Sequence changes in a minibinder against a phage terminase small subunit

Target, terminase small subunit from an unclassified member of the Caudoviricetes (possibly a single domain of it): MNIFEAASRQKLRFATNKGNLTVEQLWDLPLTSSKGLSLNEIGMGIKHALRDTEIDSLVDTGTNPERVKMTLSLDIIKHIIAVKQAENADARKAADRKAEKEKLLGLLAEKQDAALKGLTEDQIKARLAELEG

Starting binder, a minibinder of 87 residues: MKRKKKKKKKGGIKIKDKKERQEYVENAREMLEDLEEKQDPDKVEFQLEIYTDNYVADEQMDEKLEDYKELEKILDQFEELLEKLRQ

Here is the predicted structure of the unmutated complex.
Amino acid sequence: MNIFEAASRQKLRFATNKGNLTVEQLWDLPLTSSKGLSLNEIGMGIKHALRDTEIDSLVDTGTNPERVKMTLSLDIIKHIIAVKQAENADARKAADRKAEKEKLLGLLAEKQDAALKGLTEDQIKARLAELEG
Amino acid sequence: MKRKKKKKKKGGIKIKDKKERQEYVENAREMLEDLEEKQDPDKVEFQLEIYTDNYVADEQMDEKLEDYKELEKILDQFEELLEKLRQ
């Protein structure tokens, strides 16, 4: 079963200090934040909660519904983080390529102008004669 | 300090081609730089888990590929940073 189908069927919610969020609302959160709620903070909170209950799992395998739900919640968060990380990298590379292209076009124009300015008077006259000839 | 290599379950990101592998490697490298700046061991551990869970499950990543080898080197650096911070 797809983890998002499972989340939808269970009406999965993510508890935060600003309320319970849906999976759809997670996509609107930033990866990190110094002032507010972030995917990284939610994910680390779930991970810590899972770690805190790990000892209890030695005697209650697969029958602890809260741990099952937390595992699903963590899988959802990790997937969203991975997708958003890939999207940010793609957007940054596209912007970098555009900026580099603009810089190279500017340098090409400067090189062309410099080449023209480097011509001697005789060379310029010769080129003009070629164009008129 | 060896990472456990596990078959990825459903829900991982599929690495479709060479361009995507290279982008994933660059993303991991950029994350390592951020982790080295922030010096937060819990964040390092969480990010290491994210990259390990999401890339190792893709059967298209051959261990002999240069991109895969580079990613393994970067993740080894995640582990080294984590151990340094948790001394």

The terminase small subunit helps tailed phages recognise their own DNA for packaging. The site considered here lies on target helices and runs from Asn40 to Arg51 and from Leu74 to Arg97. It is strongly basic, with Lys47, Arg51, Lys78, Arg92, Lys93 and Arg97, but it also holds two acids, Asp75 and Asp90, and less polar ground at Met44, Leu74, Ile77, Ile81, Ala82, Val83, Ala86 and Ala89. The starting binder had no confidently predicted placement on it. Every effect reported below rests on how a structure prediction model judged the interface, and the structures are likewise computed; nothing was measured. Each trial was compared with the baseline, the best design up to that point.

1. The interface with the target after glutamate 49 to lysine was plausibly less stable, so the baseline stayed as it was. Residue 49 lies in binder helix 2. Neither the old nor the new side chain had a reliable set of contacts, so the structures do not explain the result. One possible reason is charge, since a lysine is poorly suited to a site rich in lysine and arginine.

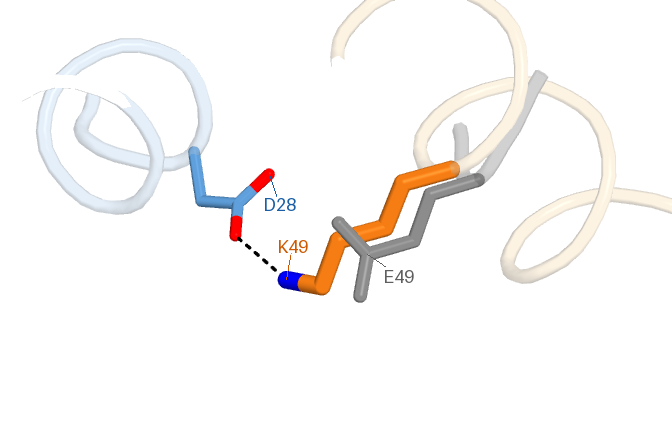
Glutamate 49 to lysine in close-up, with the old side chain in gray, the new one in orange and target Asp28 in blue. Throughout, dashed lines are the polar contacts of just the one model drawn; the text goes by what most predictions agree on, which may be fewer bonds.

2. The short version for lysine 10 to leucine with phenylalanine 46 to glutamate: likely worse binding, and the baseline was kept. Residue 10 sits in the N-terminal loop and residue 46 in helix 2. No dependable contacts were predicted for either, before or after. The second mutation replaced a large nonpolar ring with a charged chain, which may have cost burial, but the trial did not separate the two changes.

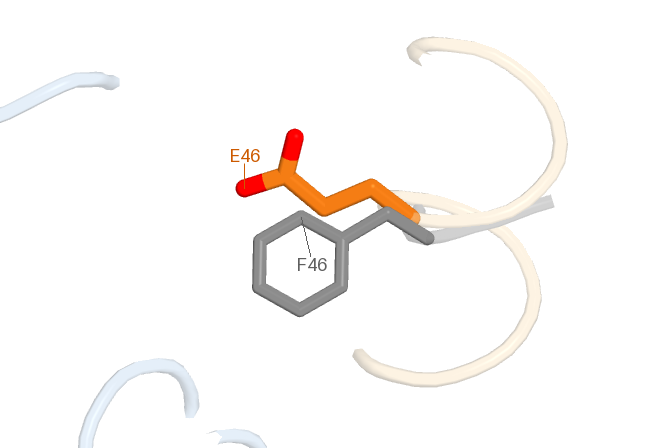
Phenylalanine 46 to glutamate in close-up, with no target residue near enough to be drawn.

3. In our computational screen, glutamate 49 to proline was predicted to weaken binding, and the baseline did not change. This was again the helix 2 position of the first trial, and again no trustworthy contacts existed on either side of the comparison. A plausible reason lies within the binder itself: proline fits poorly inside a helix, because its backbone nitrogen has no hydrogen to give.

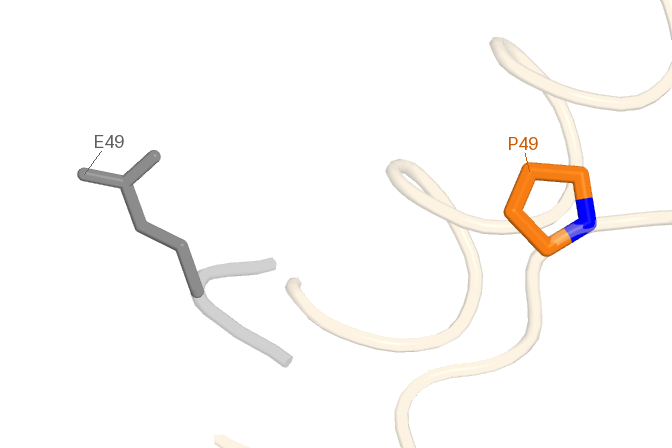
Glutamate 49 to proline in close-up, with no target residue near enough to be drawn.

4. With lysine 43 to tyrosine, the predicted hold of the binder on the target tightened by a large margin, and the variant became the new baseline. Residue 43 is near the start of helix 2. The lysine had no reliable contacts, whereas Tyr43 rested against target Asn40 and Met44. An aromatic ring probably suits the side chain of Met44 better than a charged amine does, and the change also avoided adding positive charge to a basic site.

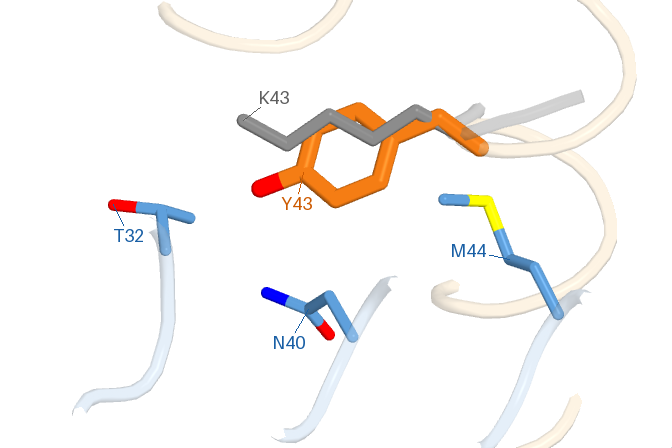
Lysine 43 to tyrosine in close-up, with target Thr32, Asn40 and Met44.

5. Per the model, tyrosine 43 to leucine, phenylalanine 46 to tyrosine and glutamate 49 to arginine together probably lowered affinity for the target, and by a large amount. The baseline was retained. In it, Tyr43 lay against target Asn40 and Met44, Phe46 filled a pocket lined by Asn40, Gly43, Met44, Leu74, Lys78 and Ile81, and Glu49 formed salt bridges with Lys47 and Lys78. None of these contacts could be placed with confidence afterwards. Arginine facing two lysines would be expected to repel them, but the trial cannot apportion the loss among the three mutations.

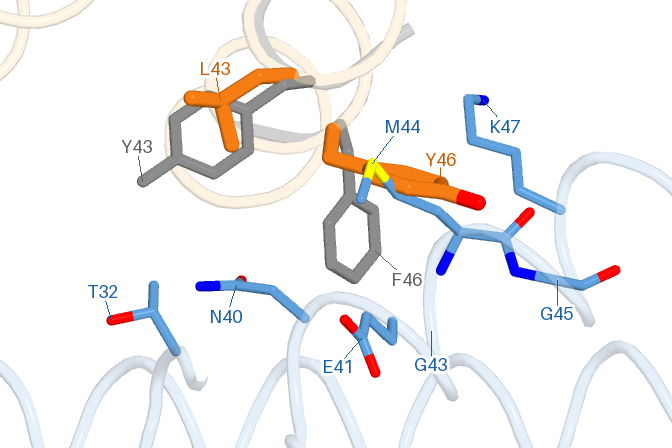
Phenylalanine 46 to tyrosine and tyrosine 43 to leucine in close-up, with target residues including Asn40, Gly43, Met44 and Lys47.

6. The binding call for asparagine 27 to histidine with glutamine 47 to histidine against the target was a loss, predicted to be large, and the baseline stood. Asn27, in helix 1, had only grazed target Gln85, Ala86 and Ala89; His27 settled against Gln85. Gln47, in helix 2, had hydrogen-bonded to target Asn40 and Gln85, while His47 kept only slight contact with Asn40. The lost hydrogen bonds may have mattered more than the new contact, and more than a new salt bridge from binder Glu45 to target Lys47, though the mutations were not tested apart.

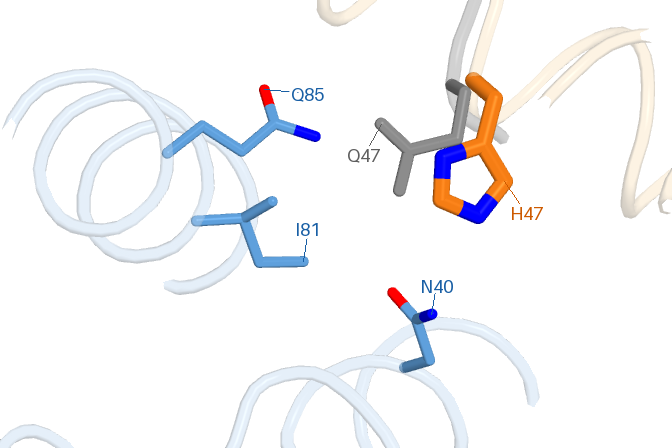
Glutamine 47 to histidine in close-up, with target Asn40, Ile81 and Gln85.

7. The interface with the target after glutamate 30 to proline was plausibly less stable, and the baseline was left in place. In helix 1, Glu30 had formed a salt bridge with target Arg92; Pro30 made only marginal contact there. Binder Ile13 also lost its packing against target Val83, while Tyr43 gained contact with Thr32. Proline can neither pair with arginine nor sit comfortably within a helix, which probably accounts for the decline.

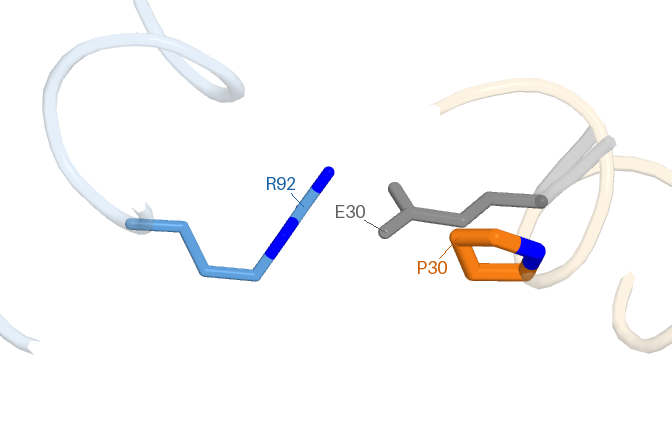
Glutamate 30 to proline in close-up, with target Arg92.

8. The short version for lysine 19 to glutamate with glutamate 36 to isoleucine: likely worse binding, with no change of baseline. Both residues lie in helix 1, and neither had a lasting target contact before or after mutation. Binder Tyr51 even gained packing against target Gln85. The contacts therefore do not explain the result, and the pair leaves open which mutation was responsible.

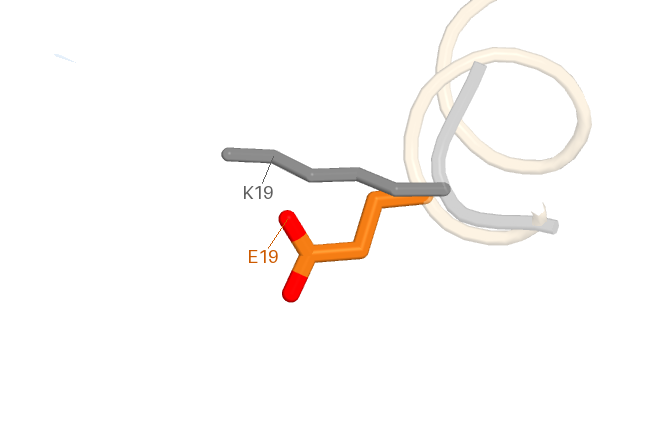
Lysine 19 to glutamate in close-up, with no target residue near enough to be drawn.

9. In our computational screen, glutamine 47 to tyrosine was predicted to weaken binding strongly, so the baseline remained. Gln47 had hydrogen-bonded to both target Asn40 and Gln85. Tyr47 kept a hydrogen bond to Asn40 and packed against it, but lost the one to Gln85. Nearby, Phe46 gave up its contact with target Leu74 and moved onto Lys47. The larger, less polar side chain was probably a poorer match for two polar neighbours.

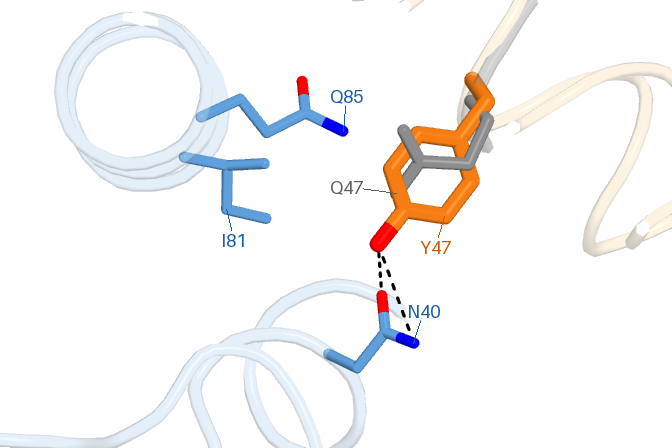
Glutamine 47 to tyrosine in close-up, with target Asn40, Ile81 and Gln85.

10. With asparagine 27 to aspartate and glutamate 45 to arginine, the predicted hold of the binder on the target loosened greatly, and the baseline was not replaced. Asn27 had been at the fringe of target Gln85, Ala86 and Ala89. Glu45, in helix 2, had packed against target Lys47 and paired with Arg51. Neither new residue could be placed reliably. Arginine at 45 would put like charges together, a plausible contributor, but the effect of aspartate 27 was not isolated.

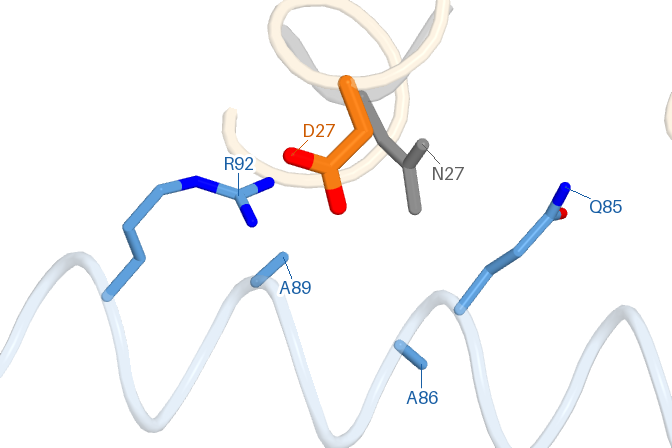
Asparagine 27 to aspartate in close-up, with target Gln85, Ala86, Ala89 and Arg92.

11. Per the model, lysine 19 to glutamate, glutamate 20 to alanine and valine 56 to proline together probably boosted affinity for the target, and the variant became the baseline. Glu19 now packed against target Lys93 and formed a salt bridge with Arg97, while Ala20 came near Ala89, Asp90 and Lys93. Binder Glu23 moved from an unfavourable position beside target Asp90 to a salt bridge with Arg92. Residue 56, in a loop, touched nothing. Better charge matching along helix 1 is the likely reason, although Phe46 lost its contact with Leu74 and Gln47 its hydrogen bond to Asn40. The share of each mutation is unknown.

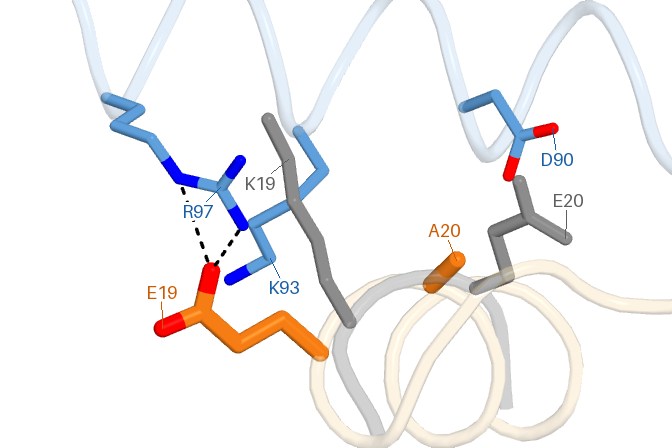
Lysine 19 to glutamate and glutamate 20 to alanine in close-up, with target Asp90, Lys93 and Arg97.

12. The binding call for glutamate 49 to tryptophan against the target was a loss, predicted to be large, and the baseline held. Glu49 had formed salt bridges with target Lys47 and Lys78. Trp49 packed against both lysines and Leu74, and its backbone hydrogen-bonded to Lys78. Elsewhere, Tyr24 lost its contact with target Ala86 and Asp42 its hydrogen bond to His48. Added ring contact apparently did not repay the loss of a negative charge between two lysines.

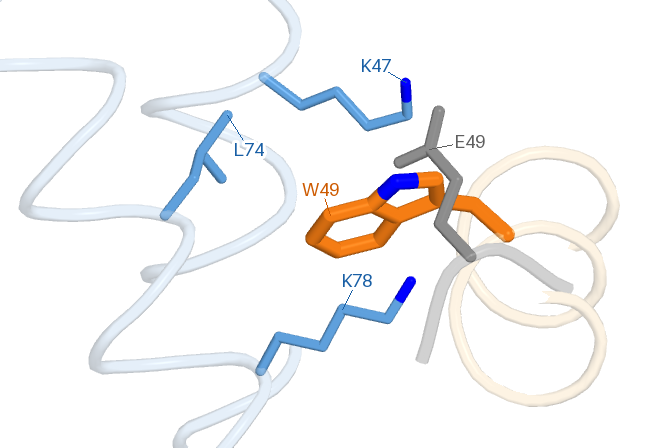
Glutamate 49 to tryptophan in close-up, with target Lys47, Leu74 and Lys78.

13. The interface with the target after lysine 38 to glutamine and phenylalanine 78 to tyrosine was plausibly more stable, and this variant became the baseline. Residue 38 ends helix 1 and residue 78 lies in helix 3; neither touched the target before or after. Other binder residues shifted: Ile15 packed against target Ala86, Ala20 against Asp90 and Tyr24 against Gln85, while Asn27 and Glu30 both lost their polar contacts with Arg92. Any benefit must have been indirect, and the contacts do not show how it arose.

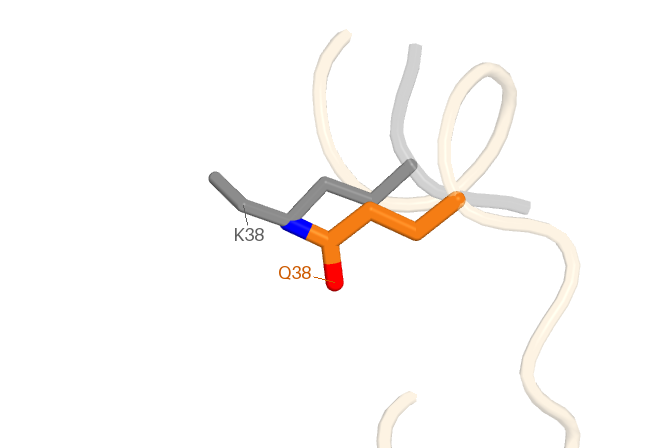
Lysine 38 to glutamine in close-up, with no target residue near enough to be drawn.

14. The short version for tyrosine 51 to histidine: likely worse binding, and the baseline was unchanged. Residue 51, in helix 2, made only slight contact with target Gln85 in either form. The one clear difference was distant, where the backbone of binder Gly11 lost its hydrogen bond to target His79. The local contacts give no firm explanation.

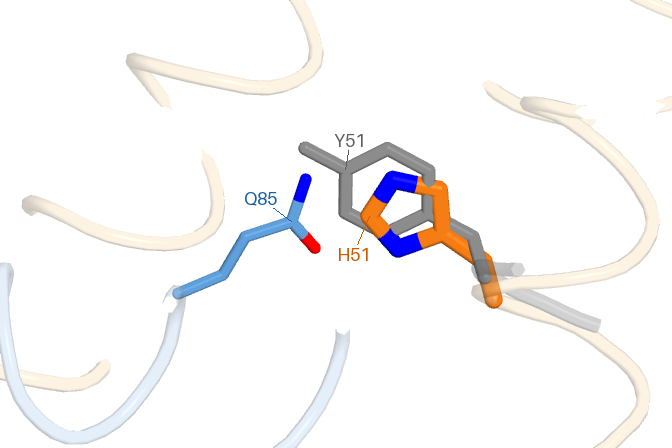
Tyrosine 51 to histidine in close-up, with target Gln85.

15. In our computational screen, glutamate 19 to lysine, alanine 20 to glutamate and tyrosine 43 to lysine were together predicted to weaken binding, and the baseline was kept. All three restored the residues of the starting binder. Lys19 now faced target Arg97, Glu20 faced Asp90, and Lys43 retained only weak contact with Met44 where Tyr43 had also hydrogen-bonded to Asn40. Like charges brought together are the probable cause, though the three contributions cannot be separated.

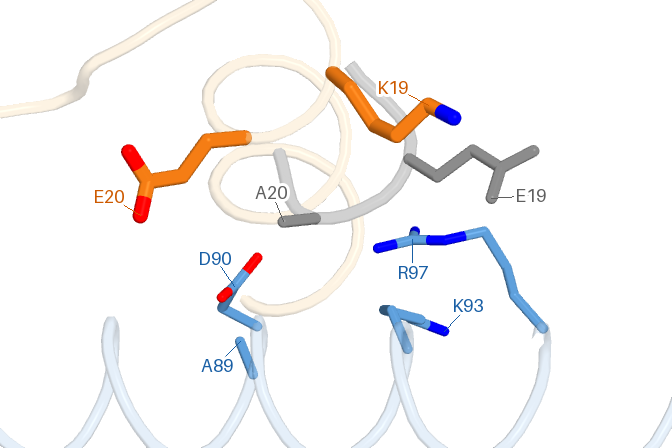
Alanine 20 to glutamate and glutamate 19 to lysine in close-up, with target Ala89, Asp90, Lys93 and Arg97.

16. With aspartate 53 to valine, the predicted hold of the binder on the target loosened markedly, and the baseline was not displaced. In helix 2, Asp53 had formed a salt bridge with target Lys78 despite lying close to Asp75. Val53 packed against Ala82 instead. Binder Asn54 exchanged its hydrogen bond to His79 for one to the backbone of Ala82, and Tyr24 lost contact with Ala86. The missing charge pair with Lys78 probably outweighed both the nonpolar gain and the relief from Asp75.

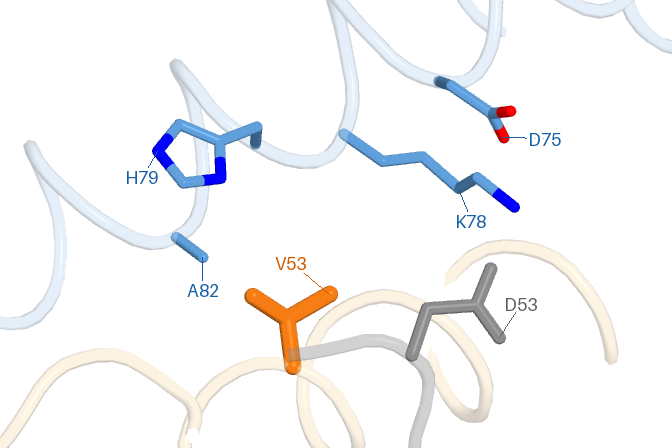
Aspartate 53 to valine in close-up, with target Asp75, Lys78, His79 and Ala82.

The best design overall was the baseline set in trial 13, predicted to bind far better than the starting binder. It carries six mutations: lysine 19 to glutamate, glutamate 20 to alanine, lysine 38 to glutamine, lysine 43 to tyrosine, valine 56 to proline and phenylalanine 78 to tyrosine.

Final binder: MKRKKKKKKKGGIKIKDKEARQEYVENAREMLEDLEEQQDPDYVEFQLEIYTDNYPADEQMDEKLEDYKELEKILDQYEELLEKLRQ

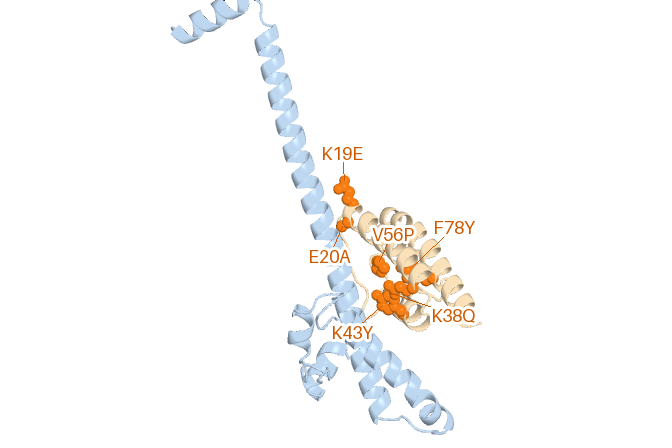
The whole final complex, with the target in pale blue, the binder in pale orange and the side chains that differ from the start as orange spheres.

What the predictions favor at this site is a helix 2 that combines an aromatic anchor with well-placed acids. Position 43 has the clearest support: tyrosine alone brought a large predicted gain, and leucine or lysine there appeared only in combinations that fared worse. Phe46 has the broadest nonpolar contact, and glutamate or tyrosine in its place likewise featured only in losing combinations. Position 49 favors glutamate between target Lys47 and Lys78, since lysine, proline and tryptophan each did worse alone. Asp53 appears to serve the same end at Lys78. Position 47 favors glutamine over tyrosine, with histidine less certain, and an acid at 45 suits Lys47 and Arg51, although arginine there was never tested alone.

Along helix 1, acids at 19 and 23 can meet Arg92, Lys93 and Arg97, while a small, uncharged residue at 20 avoids Asp90. This advice is more tentative, because the mutations at 19 and 20 were always made in company, and glutamate 19 also appeared in a losing pair. The salt bridge from Glu30 to Arg92 seems dispensable, as it was absent from the best design, but proline at 30 was still unfavorable.

The predictions advise against adding positive charge opposite the target's lysines and arginines, placing acids beside Asp90, putting proline within the contacting helices, and trading a paired acid for nonpolar bulk. Changes away from the interface can also matter, but these contacts do not show how to choose them.